# Designing a Minibinder Against a CheW-like Domain-Containing Protein

The target is a CheW-like domain-containing protein from Gammaproteobacteria bacterium. Every structure and every outcome described here is computed, judged from predicted models of the binding interface, and none has been measured.

Target sequence: MNNQSENWLNPEDALSRFATPQLDAFDNDTSLHTEETQLYGFSIGHIGFLIAQNTFSEIVKNVSIYPVPNTKNWMRGLINLRGNLVPVYDLSLLLGYSKEKTRDTNLLILGKDSISVGILINRLPKHCNIAEWDIISDIPEHLSSLEAYVIKAYSSDEKIWLELNHSEYFKSIKEQIAL

Starting binder sequence, the first baseline: MPKFTKKDVRELAEAVRNMIEEMKKDEGANPEELRLLERALDILERAEKKDDDDDDDDDDEEVYYALRQIFLILFLN

In silico complex, binder last:
Amino acid sequence: MNNQSENWLNPEDALSRFATPQLDAFDNDTSLHTEETQLYGFSIGHIGFLIAQNTFSEIVKNVSIYPVPNTKNWMRGLINLRGNLVPVYDLSLLLGYSKEKTRDTNLLILGKDSISVGILINRLPKHCNIAEWDIISDIPEHLSSLEAYVIKAYSSDEKIWLELNHSEYFKSIKEQIAL
Amino acid sequence: MPKFTKKDVRELAEAVRNMIEEMKKDEGANPEELRLLERALDILERAEKKDDDDDDDDDDEEVYYALRQIFLILFLN
Repeated sequence: MNNQSENWLNPEDALSRFATPQLDAFDNDTSLHTEETQLYGFSIGHIGFLIAQNTFSEIVKNVSIYPVPNTKNWMRGLINLRGNLVPVYDLSLLLGYSKEKTRDTNLLILGKDSISVGILINRLPKHCNIAEWDIISDIPEHLSSLEAYVIKAYSSDEKIWLELNHSEYFKSIKEQIAL
Repeated sequence: MPKFTKKDVRELAEAVRNMIEEMKKDEGANPEELRLLERALDILERAEKKDDDDDDDDDDEEVYYALRQIFLILFLN
């Protein structure tokens, strides 16, 4: 039985690994490449978080956060964002880091309208080109609560970056908020 | 607990009014939750209307109570 031919010699397999002809032939098609490899990220402690593709996000400054009594210390309260009350979380405290004392706290909103959440961050999100980042599967043990909600994890410059399904994560912690 | 400004209370009341209007449009809105939100709004509206010269005290505690009710309805259901 003639098994082929493996004319499978892997020439196209090898070509697809090192140079995709479509990538070379479509230098002007940066929108597709950008959508997969260009994400905004922010840091919480020593961990990076990538904002998932197609997630609306904005930075809000100088808003009043209205504390909610009898909630965990990482539930910072509610804000009025264009007529919607949006919950705000201190993700650093939620993950067990020490509370940071910073002069410039920013509020990152993820999502739109009534399904938005706010996250306190110290530095503005930065543009990340993740095309050369290493995909990893090892999540530090102290972040095990996030693991089920990580879409993909990366390593770059000795830093771990998590692309998080924020909607499902924040939904999952609702039961923990009330004291 | 932080102190609420009059602007803060006004903005909270406006947000709750909008949310109640949206809930009334939805089929299947829970009548008990709506009633509790309307009670929370009453608290905020009273605090919104208080005299500018009356600047203390138990009013902030009631505003915090209203916020907790709003939070429980909106974010734990």

## 1. R68L

With R68L, the predicted hold of the binder on the target loosens greatly. Position 68 lies in the binder's third helix. In the baseline, Arg68 packs against the target's Val68, Pro69 and Asn70, and its side chain hydrogen-bonds to the backbone of Pro69 and Asn70. Leu68 only grazes Val68 and Pro69. A likely reason is that leucine has no polar group to replace those hydrogen bonds. The baseline stays as it was.

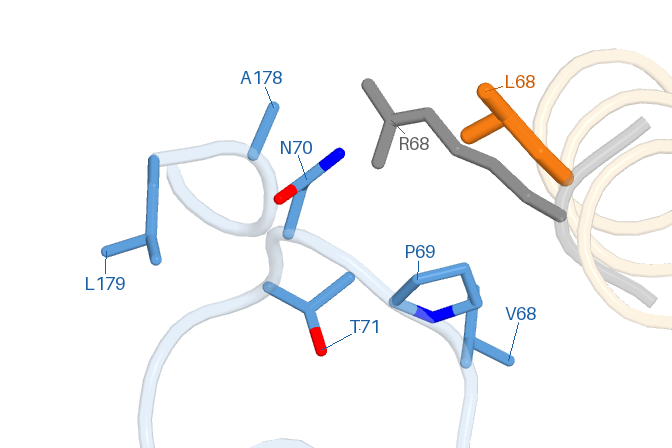
Close-up of R68L, with the old side chain in gray, the new one in orange and target residues in blue, including Val68, Pro69 and Asn70. The close-ups each come from a single predicted structure, whose polar contacts are dashed; only those that persist from model to model count as bonds in the text.

## 2. Y64I and L74N

Y64I and L74N, applied together to the baseline, yield a much looser predicted binder of the target. Both positions are in the third helix. Tyr64 rests on the target's Pro67 and Pro69, while Leu74 just brushes its Leu85. With both swaps in place, the model no longer settles on a trustworthy placement, so the new contacts cannot be read. Losing an aromatic ring beside two prolines may matter, but the two swaps are not separated. The baseline is kept.

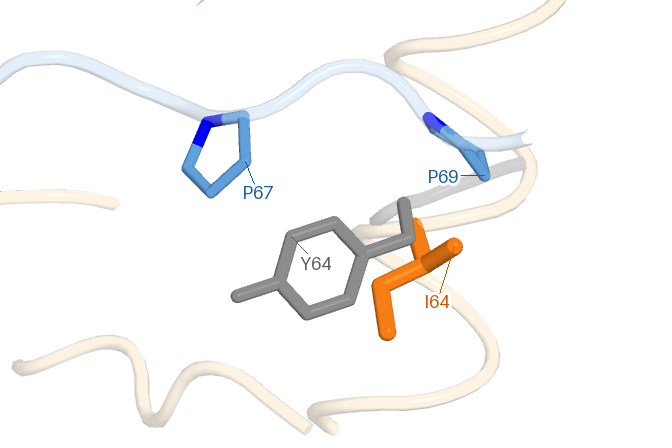
Close-up of Y64I beside the target's Pro67 and Pro69.

## 3. F71L

Carrying F71L, the binder is expected to attach less firmly to the target. Phe71, in the third helix, packs against the target's Val68, Met75, Leu78 and Ile177. Leu71 keeps Val68 and Met75 but gives up the other two. Nearby, the binder's Ile70 gains Leu78 and Leu85, and Phe75 trades Leu78 for Tyr89; Arg68 loses Pro69 and Leu76 loses Lys174. Leucine's smaller side chain probably fills this greasy site less completely. The baseline is unchanged.

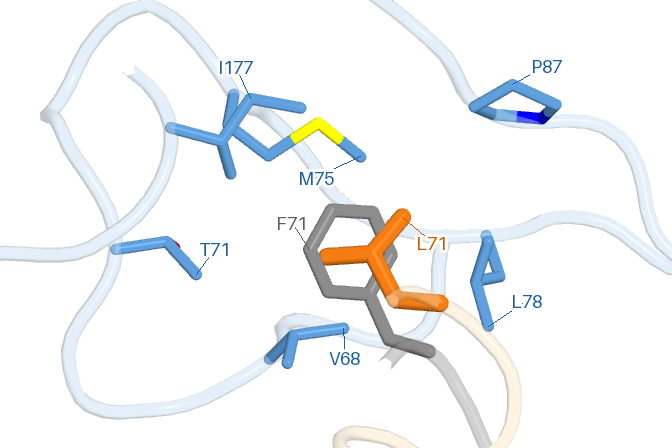
Close-up of F71L among target residues including Val68, Met75, Leu78 and Ile177.

## 4. L12M and N77P

L12M together with N77P is likely a severe setback by prediction. Leu12 sits in the binder's first helix and packs on the target's Tyr66; Asn77, the last residue of the chain, hardly meets Lys174. The doubly swapped binder has no reliable predicted placement, so its contacts offer no explanation, and the two swaps cannot be told apart. The baseline remains in place.

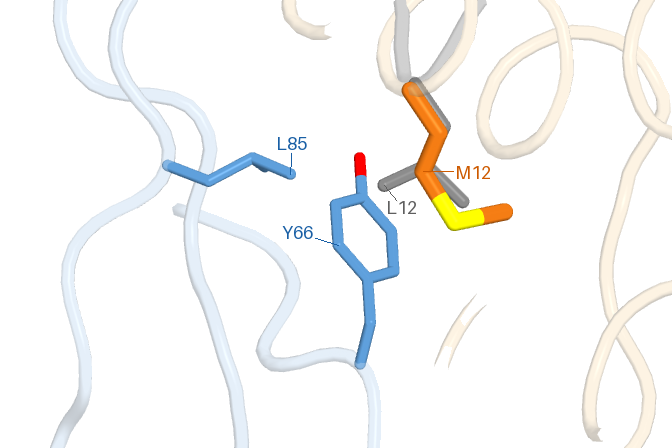
Close-up of L12M near the target's Tyr66 and Leu85.

## 5. E11L

With E11L, the predicted hold of the binder on the target is essentially unchanged. Glu11 is in the first helix, where its backbone, not its side chain, hydrogen-bonds to the target's Asn80. Leu11 makes the same backbone bond. That probably explains why exchanging a charged side chain for a greasy one costs so little here. With nothing gained, the baseline still carries Glu11.

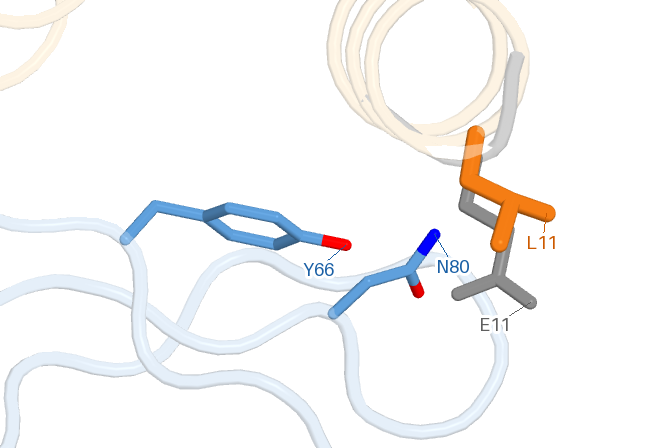
Close-up of E11L near the target's Tyr66 and Asn80.

## 6. R68Y and F75I

R68Y and F75I, applied to this binder, yield a looser predicted binder of the target. Tyr68 keeps Pro69 but loses Val68, Asn70 and the hydrogen bonds Arg68 made to the target's backbone. Phe75, further along the third helix, packs on Leu78, Leu85 and Pro87; Ile75 retains only Pro87. New contacts appear as well: the Asn18 side chain hydrogen-bonds to the backbone of Gly83, and Ile70 reaches Leu85. The losses seem to outweigh them, though the two swaps share the blame. The baseline stands.

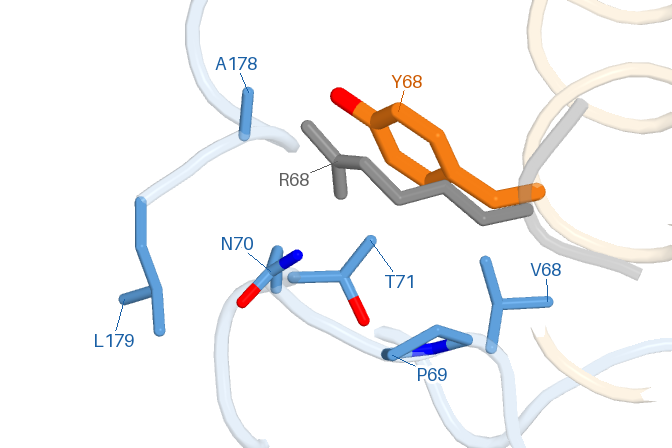
Close-up of R68Y, with target residues including Val68, Pro69 and Asn70.

## 7. P2W and M19F

Carrying P2W and M19F, the binder is predicted to attach less firmly to the target. Pro2, in the loop before the first helix, touches Pro67; Trp2 spreads over Ser64, Tyr66 and Pro67. Met19, in the first helix, packs on Leu85, but Phe19 has no lasting contact. Asn18 gains a hydrogen bond to the backbone of Gly83, and Leu74 takes up Leu85. The broader contact at position 2 may be offset by the loss at 19, but this pair cannot prove it. The baseline is retained.

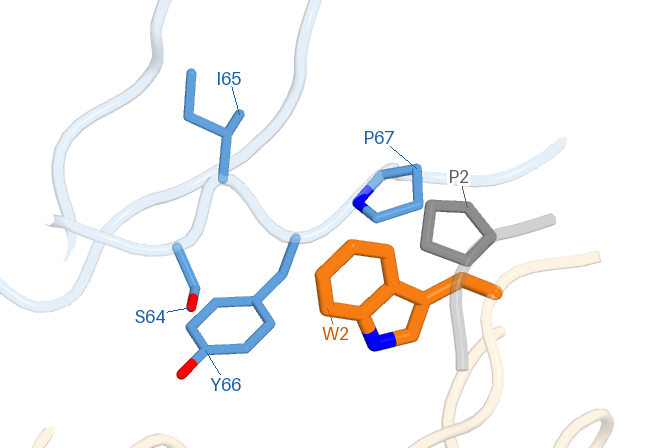
Close-up of P2W near the target's Ser64, Tyr66 and Pro67.

## 8. F75Y

F75Y is likely a setback, by prediction. Phe75 packs against the target's Leu78, Leu85 and Pro87. Tyr75 leaves all three and merely brushes Lys174. Tyrosine is phenylalanine plus a polar hydroxyl, and that polarity may sit poorly among such greasy neighbors. The baseline keeps Phe75.

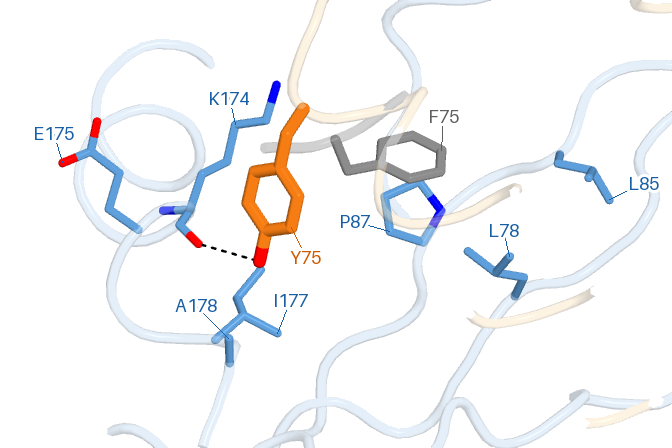
Close-up of F75Y, with target residues including Leu78, Leu85, Pro87 and Lys174.

## 9. M19L

With M19L, the predicted hold of the binder on the target loosens. Met19 packs on Leu85, whereas Leu19 finds no steady partner; Leu74, in the third helix, picks up Leu85 instead. Both side chains are greasy, so polarity cannot be the cause. The lost contact agrees with the outcome, but why leucine fails to make it is unclear. The baseline is not replaced.

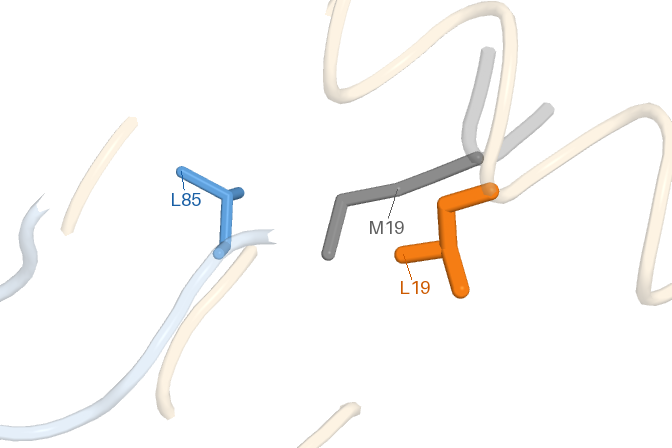
Close-up of M19L beside the target's Leu85.

## 10. F75V and N77I

F75V and N77I, applied to this binder, yield a looser predicted binder of the target. Val75 gives up Leu78, Leu85 and Pro87 and packs on Lys174 instead, while Leu76 loses its own contact with Lys174. Ile77 has no steady contact, where Asn77 had only a faint one. Asn18 does gain a hydrogen bond to the backbone of Gly83. Valine is probably too small to cover what phenylalanine covers, though N77I may contribute. The baseline stays.

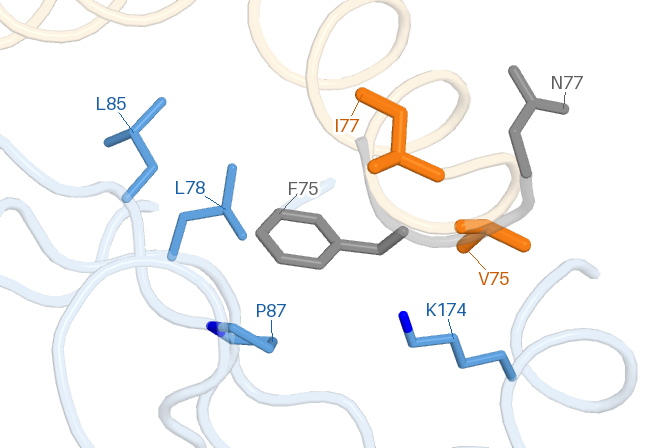
Close-up of F75V and N77I near the target's Leu78, Leu85, Pro87 and Lys174.

## 11. L74R and L76I

Carrying L74R and L76I, the binder is expected to attach more firmly to the target. Leu74 barely meets Leu85, but the Arg74 side chain hydrogen-bonds to the backbone of Ser114. Ile76 keeps Leu76's contact with Lys174 and adds Ile177. Elsewhere, the binder's Leu67 now packs on Leu78. Arginine's long, polar side chain plausibly suits the new bond, but the pair shares the credit. Both swaps enter the baseline.

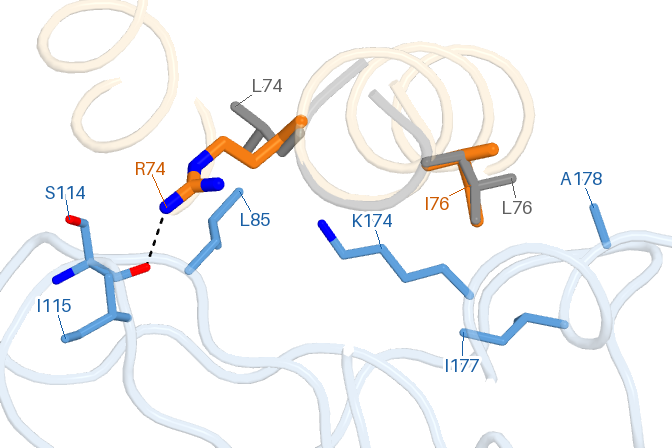
Close-up of L76I and L74R, with target residues including Ser114, Lys174 and Ile177.

## 12. E11D and Y64M

E11D with Y64M is likely a wash, by prediction. Asp11 gains a side-chain hydrogen bond to Tyr66 and a backbone one to Asn80, where Glu11 had only a weak touch. Met64 keeps Pro69 but drops Pro67. Arg68 exchanges Val68 for Asn70, Met1 loses Pro69, and Leu67 loses Leu78. Gains and losses may cancel, though the contacts cannot settle it. Neither swap is carried forward.

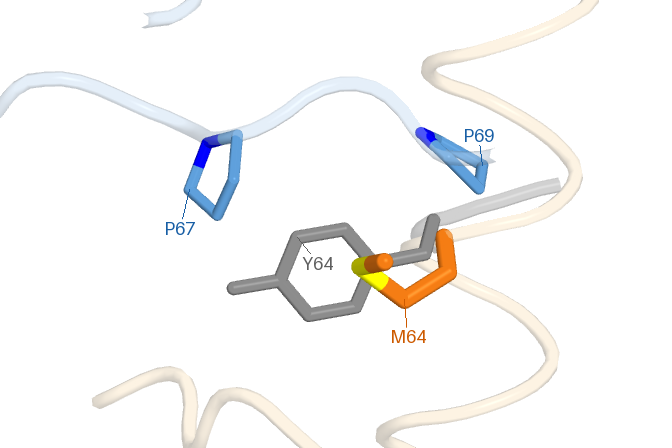
Close-up of Y64M beside the target's Pro67 and Pro69.

## 13. D8V and Y64E

With D8V and Y64E, the predicted hold of the binder on the target loosens. Asp8, in the first helix, both packs on Tyr66 and hydrogen-bonds to it; Val8 only packs. Glu64 holds Pro69 but not Pro67. Met1 loses Pro69 and Phe4 loses Tyr66, while the Glu11 backbone bonds to Asn80 and Leu67 reaches Val68. Valine cannot make a side-chain hydrogen bond, a probable part of the cost, but the swaps are not separated. The baseline holds.

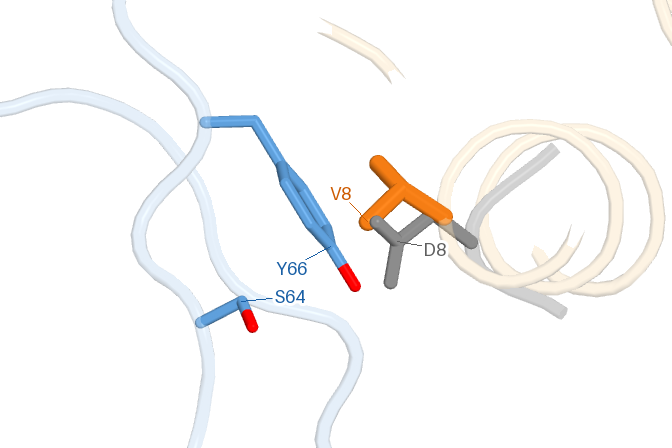
Close-up of D8V near the target's Ser64 and Tyr66.

## 14. P2Y

P2Y, applied to this binder, yields a tighter predicted binder of the target. Where Pro2 touches only Pro67, Tyr2 packs on Ser64, Tyr66 and Pro67 and hydrogen-bonds to Ser64. This comes despite lost contacts elsewhere: Met1 with Pro69, Leu67 with Leu78, and Arg68 with Val68. A large aromatic side chain probably covers this patch better than a small proline. Tyr2 joins the baseline.

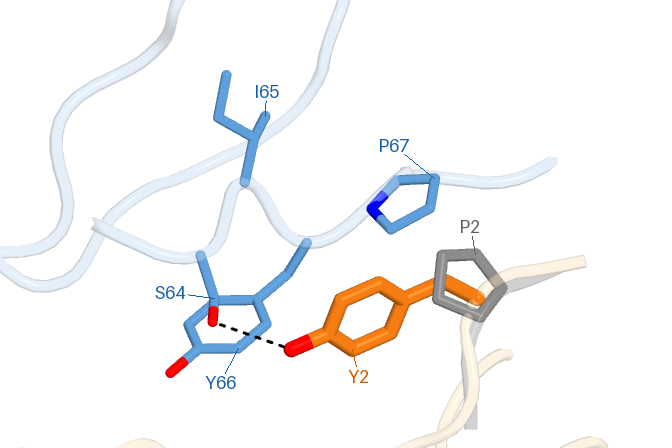
Close-up of P2Y near the target's Ser64, Tyr66 and Pro67.

## 15. F75Y

Carrying F75Y, now on the improved baseline, the binder is again expected to attach less firmly to the target. This time Tyr75 keeps Leu78 and Pro87, and its side chain hydrogen-bonds to the backbone of Leu85, while its own backbone bonds to Lys174. Ile76 loses Ile177. The contacts alone do not explain the decline; a polar hydroxyl in a greasy site remains a plausible cost. Phe75 stays in the baseline.

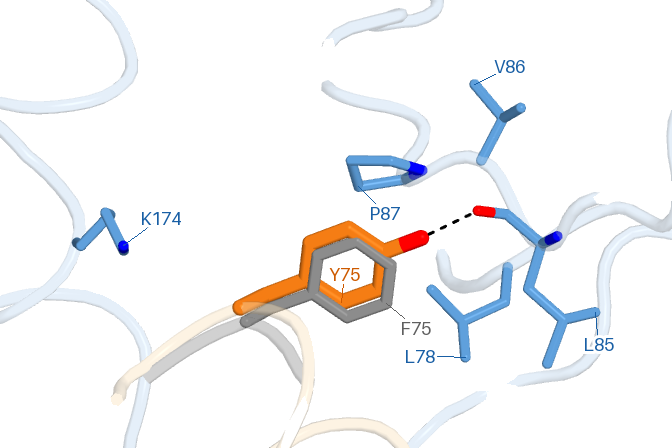
Close-up of F75Y, with target residues including Leu78, Leu85, Pro87 and Lys174.

## 16. Y2F and N18L

Y2F with N18L is likely a wash, by prediction. Phe2 still packs on Tyr66 and Pro67 but loses Ser64 and the hydrogen bond to it. Leu18 brushes Gly83 just as Asn18 did. The aromatic ring may therefore matter more than the hydroxyl at position 2, although a hidden effect of N18L cannot be excluded. The baseline keeps Tyr2 and Asn18.

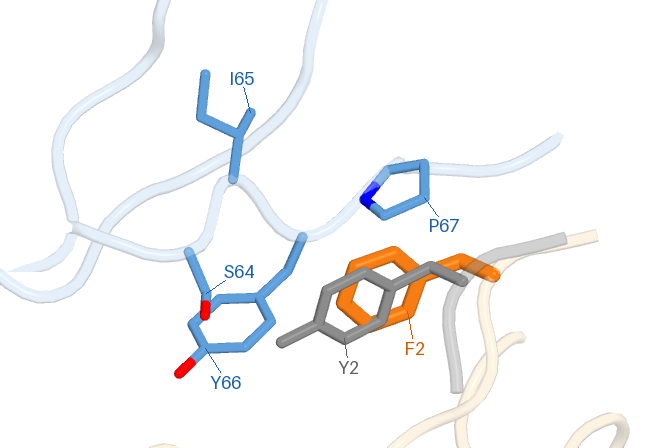
Close-up of Y2F near the target's Ser64, Tyr66 and Pro67.

## 17. E11D and E22Q

With E11D and E22Q, the predicted hold of the binder on the target tightens. Glu11 only skims Tyr66 and Asn80; Asp11 packs on both, its side chain hydrogen-bonds to both, and its backbone also bonds to Asn80. Glu14 and Ala15 newly engage Asn80, and Asn18 packs on Gly83, while Tyr2 loses its bond to Ser64. Position 22 has no steady contact before or after, so the contacts point to Asp11, without proving it. Both swaps enter the baseline.

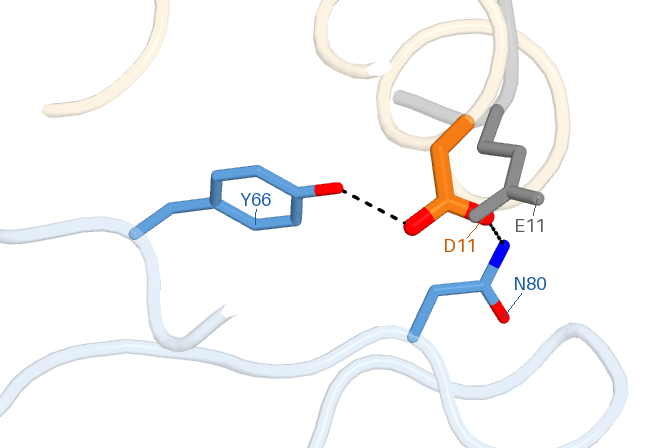
Close-up of E11D near the target's Tyr66 and Asn80.

## The best design

The last baseline is the best design overall, and is predicted to bind far better than the start. It carries P2Y, E11D, E22Q, L74R and L76I.

Final binder sequence: MYKFTKKDVRDLAEAVRNMIEQMKKDEGANPEELRLLERALDILERAEKKDDDDDDDDDDEEVYYALRQIFLIRFIN

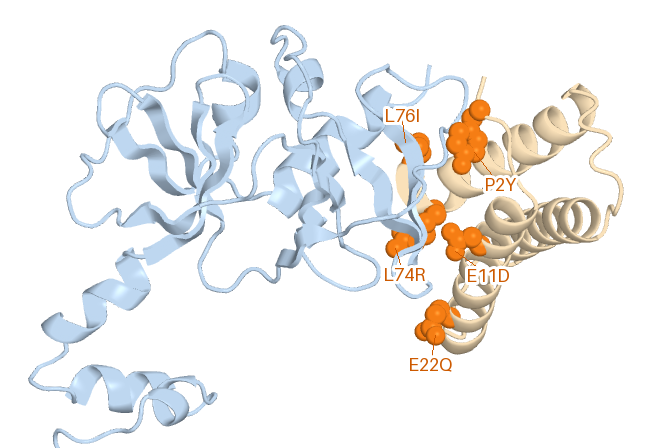
The whole final complex, with the target in pale blue, the binder in pale orange and the side chains that differ from the start as orange spheres.

## What this target wants from a binder

The predictions favor a third helix that presents large greasy side chains to the target's Val68, Met75, Leu78, Leu85, Pro87 and Ile177. Phenylalanine is preferred at 71 and 75: leucine does worse at 71, and tyrosine does worse at 75 in two backgrounds. Isoleucine and valine also fall short at 75, though only alongside other swaps. Arginine suits 68, where it can bond to the backbone of Pro69 and Asn70; leucine there is costly.

On the first helix, methionine at 19 is favored over leucine against Leu85. Aspartate at 11 looks useful near Tyr66 and Asn80, but it was only tried with partners. In the loop before that helix, an aromatic side chain at 2 suits Tyr66 and Pro67, with tyrosine the best supported.

Other lessons are looser because swaps came together: arginine at 74 may help by reaching Ser114, and isoleucine or glutamate at 64 is best avoided. Overall, the predictions advise against shrinking or adding polarity to the greasy core, and against removing the polar side chain that holds the backbone at Pro69 and Asn70.